Side-chain edits in a minibinder against a DUF86 protein

The target is a bacterial DUF86 domain-containing protein.

Target sequence: MLRDSATLLDMLKAARLAVEFREGMDKGAFLNDPKTQSAILHQLLVLGEAAKRLSQEFREQHQKILWKKITGMRDKLIHEYDNVDLDEVWKTARSDIPRLIKQLEPLAPSKEENEP

Starting binder sequence: SRARSSAERRRIRRLQRAIFRLFKISAEVWDAYWRLVYAGRATPETTRAYDRAMEIYLRRFGRLLEALS

Nothing here rests on a binding experiment, as every structure and outcome is a prediction.

In the starting design, Phe20 on the binder's first helix rests against the target's Ile78 and Tyr81. What does F20D do? The calculation disfavors it, so the start remains the current lead. The model cannot place this variant reliably on the target, probably because a small, charged side chain is a poor substitute for a ring on a hydrophobic surface.

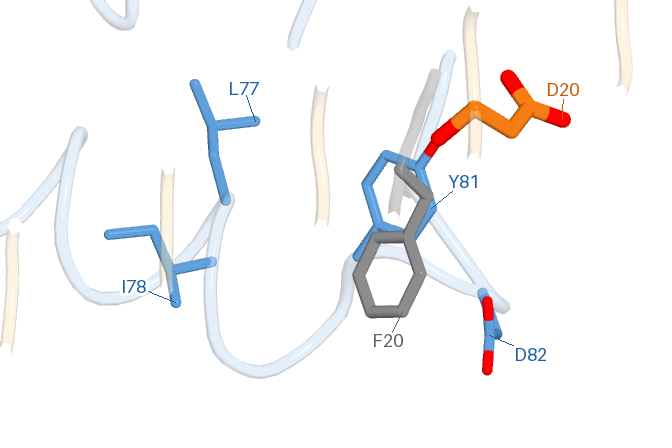
F20D, with the old side chain in gray, the new one in orange and target residues Leu77, Ile78, Tyr81 and Asp82 in blue. Throughout, dashed lines are the polar contacts of just the one model drawn; the description keeps to bonds found in a majority of the models.

Arg4, in the binder's opening loop, hydrogen-bonds to the backbone of target Asn32 and touches target Pro34. How does R4L fare? Its predicted effect is negative, and Arg4 stays. No dependable binding position emerges. Leucine could offer nonpolar contact, but its side chain cannot form the hydrogen bond, which may help secure this end of the binder.

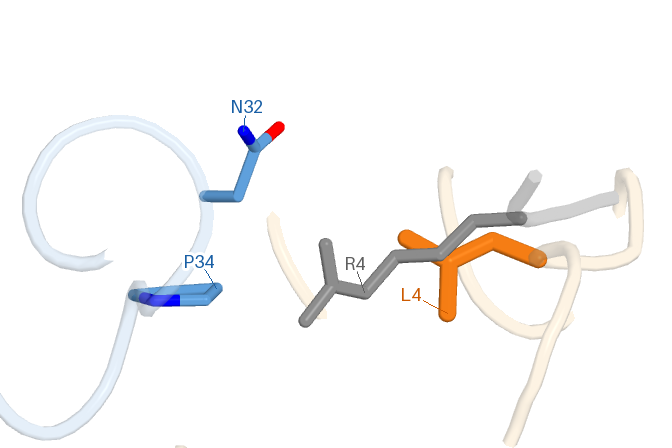
R4L, laid onto the earlier design's pose, with target Asn32 and Pro34.

Arg35, on the binder's first helix, makes no lasting contact with the target. What follows from reversing its charge with R35D? This variant is strongly favored by the calculation and becomes the current lead. Asp35 has no regular partner either, but contacts change elsewhere. Binder Phe20 and Phe23 both reach target Leu41, and Phe20 adds target Val84, while the losses include the hydrogen bond from binder Gln16 to target Ser38. Direct contacts at position 35 do not explain the gain. One possibility is that a less positive binder sits more comfortably near the target's lysines and arginines.

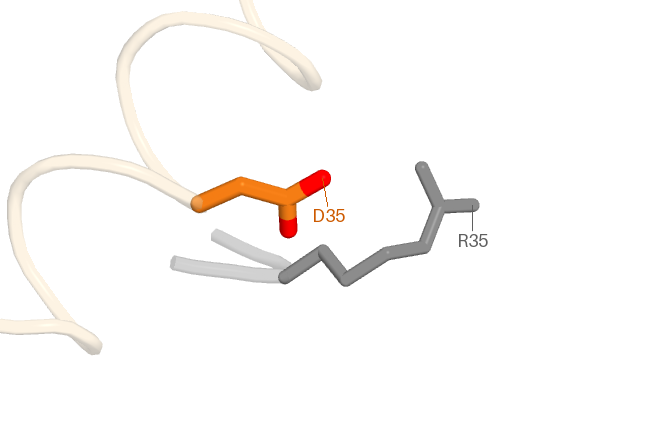
R35D, with no target residue close enough to be drawn.

One helical turn along, binder Tyr38 only grazes target Lys52 and Arg53. What happens with Y38D? By the model, the variant is more likely to bind, and Asp38 joins Asp35 in the current lead. It forms a salt bridge with target Arg53, suggesting that this basic patch is better served by an opposite charge than by a loosely placed ring.

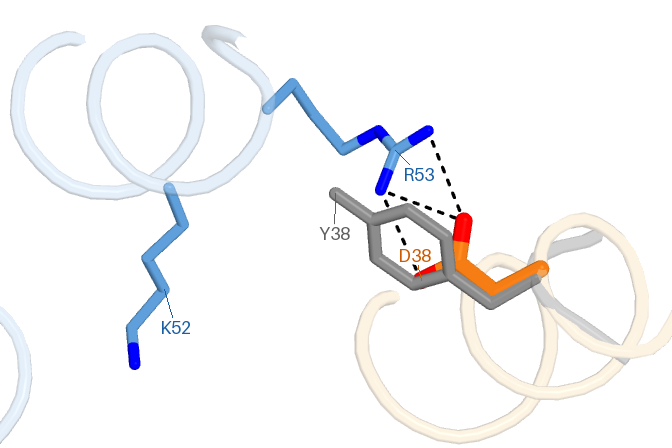
Y38D beside target Lys52 and Arg53.

Phe23, midway along the binder's first helix, nestles among target Leu41, His42, Leu45 and Leu77. How does F23V compare? The predicted effect is strongly negative, so phenylalanine is kept. Valine meets target Leu41, Leu45 and Ile78, but the binder shifts, losing the hydrogen bond from its Arg4 and the contact between its Phe20 and target Tyr81. Although hydrophobic, valine seems too small to fill this space in the original arrangement.

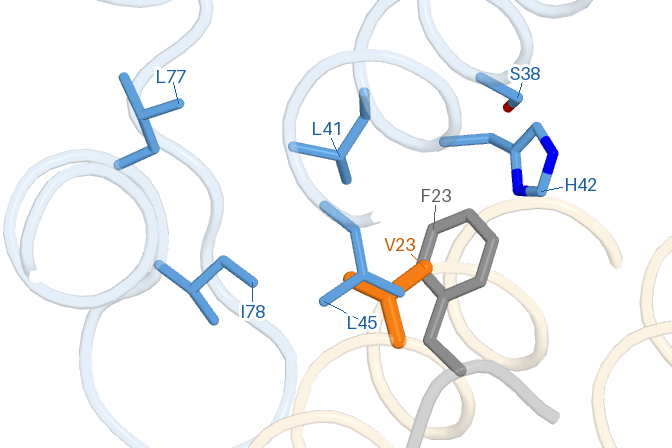
F23V among target Ser38, Leu41, His42, Leu45, Leu77 and Ile78.

On the same binder helix, Gln16 now hydrogen-bonds to target Gln37, and Trp30 lies across target Glu49, Lys52 and Arg53. What do Q16R and W30S do together? The prediction is essentially unchanged, and neither edit is adopted. Arg16 hydrogen-bonds to target Gln37 and Ser38, and Ser30 to target Glu49, while binder Asp38 trades target Arg53 for Arg3. New polar bonds may offset the lost ring, though the two effects cannot be separated.

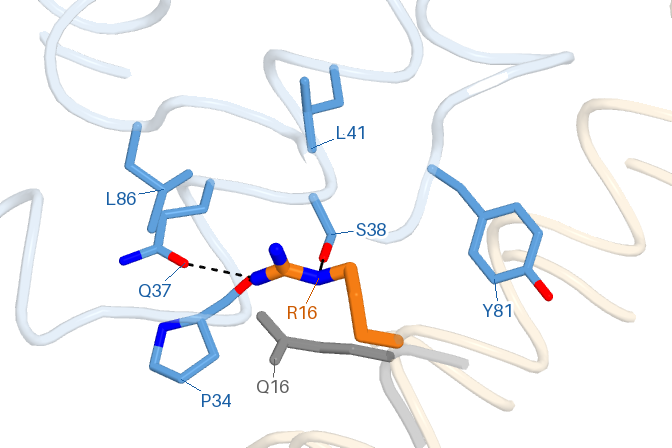
Q16R with nearby target residues, including Pro34, Gln37 and Ser38.

Glu66, on the binder's second helix, forms a salt bridge with target Lys35. Does E66L change the picture? Its predicted effect is neutral, and the current lead stands. Leu66 finds no stable partner, and binder Ser69 also loses its hydrogen bond to that lysine. These links appear to add little, perhaps because water competes for them.

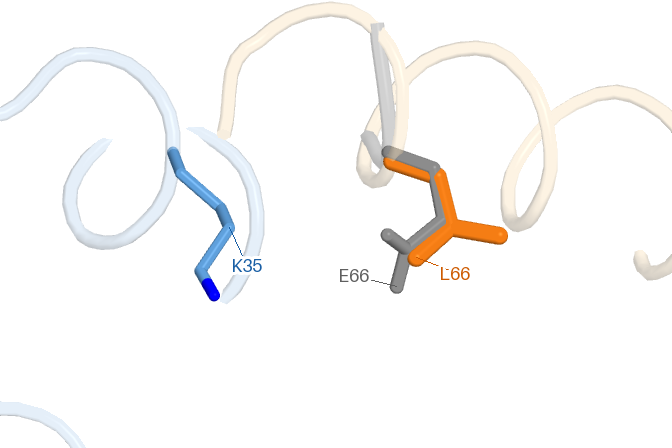
E66L beside target Lys35.

Back on the first helix, binder Gln16 bonds to target Gln37, and binder Phe20 leans on target Leu77 and Tyr81. What comes of pairing Q16Y with F20S? The model finds this variant far less likely to bind, and it is set aside. Tyr16 keeps the bond to Gln37, adds one to the backbone of target Pro34, and touches both that proline and Tyr81. Ser20 reaches only Tyr81, and binder Asp38 loses its salt bridge with target Arg53. Removal of the Phe20 ring is a plausible cause, in line with F20D, but Tyr16 may share the blame.

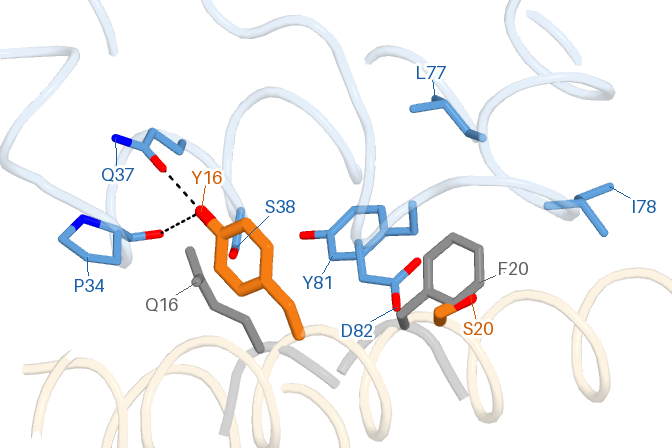
Q16Y and F20S with target residues including Pro34, Gln37, Leu77 and Tyr81.

Binder Ser26, also on the first helix, just brushes target Leu45, while binder Trp30 covers target Glu49, Lys52 and Arg53. How do S26R and W30D fare together? The calculation favors the pair, and both enter the current lead. Arg26 lies along Glu49 and forms a salt bridge with it. Asp30 touches that same glutamate, bringing like charges close. Elsewhere, binder Arg17 meets target Tyr81, binder Trp34 meets target Arg3, and binder Asp38 switches its bridge from Arg53 to Arg3. The new charge pairing may outweigh the repulsion, but neither edit can be credited alone.

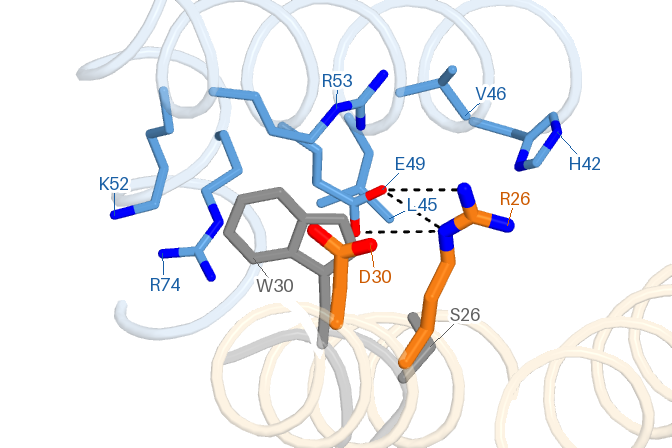
S26R and W30D with target residues including Leu45, Glu49, Lys52 and Arg53.

Leu65, on the binder's second helix, sits against target Lys35 and Ser38. What is the effect of L65E? The variant is about as likely to bind, by the model, so leucine stays. Glu65 still touches Lys35, and binder Phe61 picks up the contact with Ser38, which may compensate for what is lost.

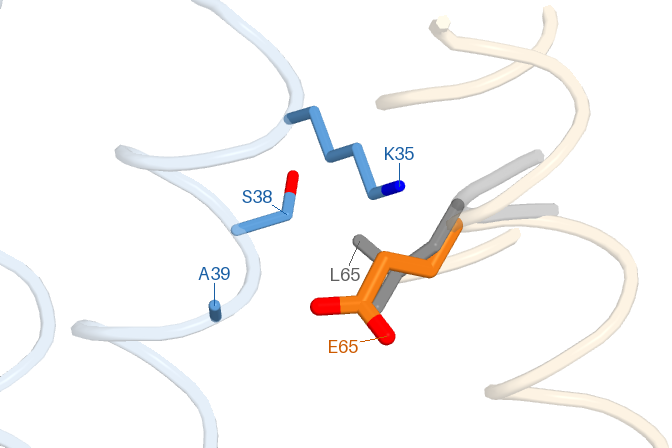
L65E near target Lys35, Ser38 and Ala39.

Arg2, in the binder's opening loop, has no persistent partner on the target. What does R2H bring? The calculation shows no real preference, and the edit is not kept. His2 is similarly unengaged. If removing positive charge explains R35D, the benefit apparently depends on where and how much is removed.

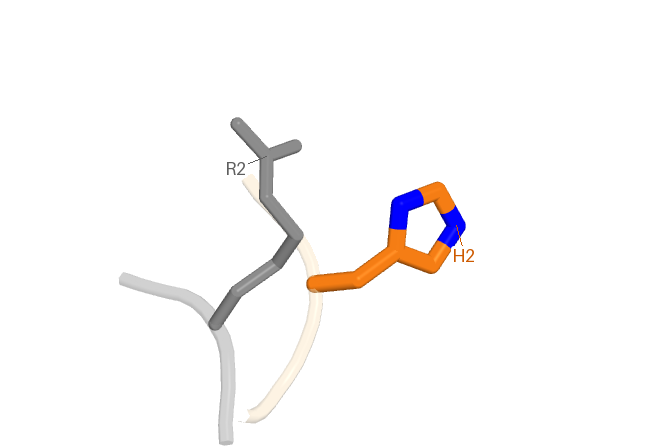
R2H, with no target residue near enough to show.

On the binder's first helix, Arg17 lies against target Tyr81. How does R17K compare? The predicted result is about level, and arginine remains. Lysine only skims the tyrosine, while binder Asp31 gains a salt bridge with target Lys52, so small changes may be cancelling out.

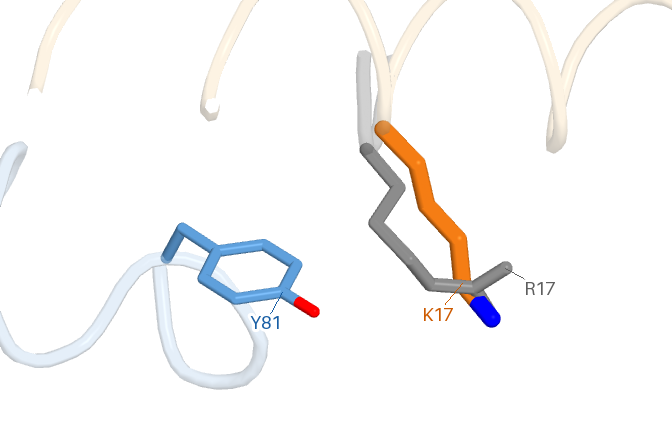
R17K beside target Tyr81.

Binder Phe23 now contacts target Leu41, His42 and Leu45, and Phe61 on the binder's second helix meets the same histidine. What happens when F23A and F61L are combined? The pair is disfavored by the calculation and is dropped. Ala23 retains only Leu45, while Leu61 still reaches His42. The binder moves and gains polar contacts, but its Phe20 loses target Leu41 and Val84. Lost bulk at position 23 would fit the F23V result, although F61L may contribute too.

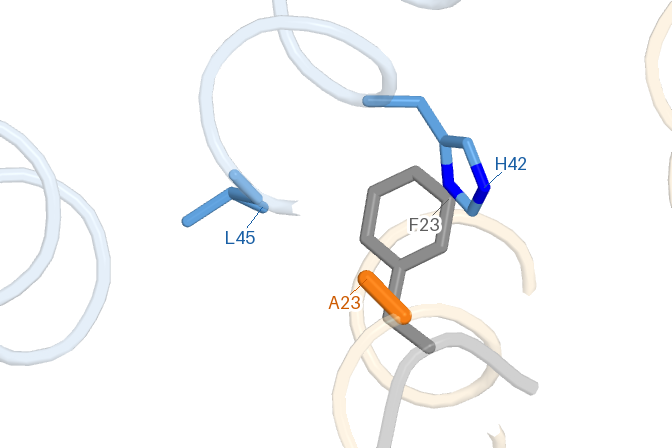
F23A, with the old binder laid onto the new pose, beside target His42 and Leu45.

Tyr57, on the binder's second helix, both touches target His42 and hydrogen-bonds to it. What does Y57W do? Predicted binding hardly changes, and tyrosine is retained. Trp57 stays against the histidine without the hydrogen bond, suggesting that a large aromatic surface is enough here.

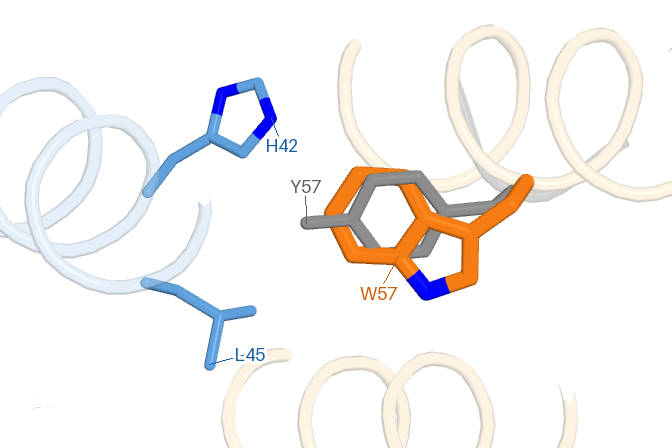
Y57W with target His42 and Leu45.

Asp31, on the binder's first helix, makes a salt bridge with target Arg74. Where does D31Q leave the design? It comes out roughly even in the calculation, so Asp31 stays. Glutamine makes only glancing contact with target Lys52 and Arg74, which implies that this bridge contributes little by itself.

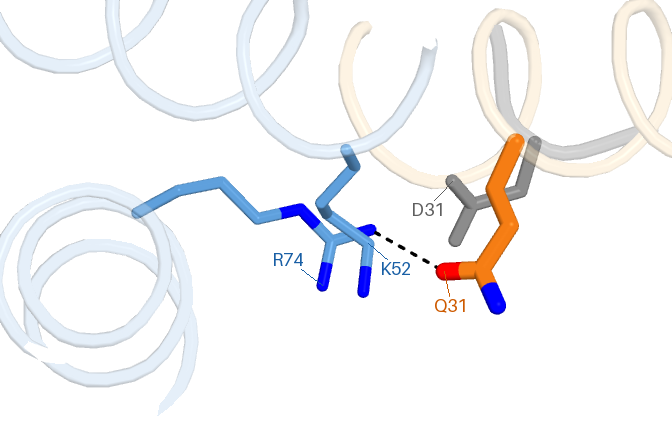
D31Q near target Lys52 and Arg74.

Phe61 sets its ring against target His42 from the binder's second helix. How does F61D fare? The calculation strongly disfavors it, and the current lead is unchanged. The model finds no trustworthy placement for the variant. Leucine kept the histidine contact in the earlier paired edit, so the likely trouble is the loss of nonpolar surface together with the cost of burying a charge.

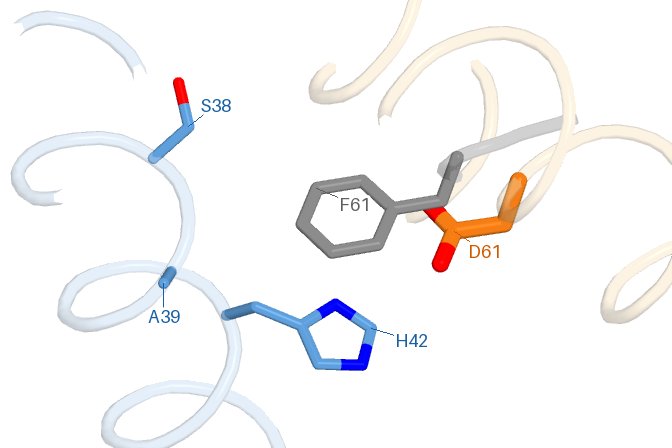
F61D with target Ser38, Ala39 and His42.

The best design overall carries S26R, W30D, R35D and Y38D. By the model, it is far more likely to bind than the start, and its interface is predicted with confidence.

Final binder sequence: SRARSSAERRRIRRLQRAIFRLFKIRAEVDDAYWDLVDAGRATPETTRAYDRAMEIYLRRFGRLLEALS

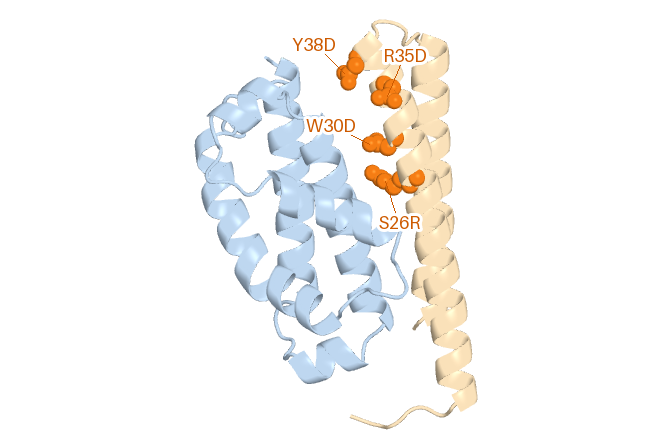
The whole final complex, with the target in pale blue, the binder in pale orange and the side chains that differ from the start as orange spheres.

Against this target, the predictions favor a core of large hydrophobic side chains. Binder Phe20 covers target Leu41, Leu77, Tyr81 and Val84, binder Phe23 fits among target Leu41, His42 and Leu45, and binder Phe61 meets that histidine alongside an aromatic residue at position 57, either tyrosine or tryptophan. At binder position 4, arginine is preferred to leucine, probably for its hydrogen bond to the target backbone.

Beyond that core, the predictions favor aspartate at binder positions 35 and 38, the latter within reach of target Arg3 or Arg53, and the combination of binder Arg26 and Asp30 opposite target Glu49. Binder positions 2, 17, 31, 65 and 66 tolerate the substitutions tried, even where a salt bridge is lost. The edits to avoid, by the model, are those that put small or charged side chains in place of the binder's Phe20, Phe23 or Phe61, even when new contacts appear elsewhere.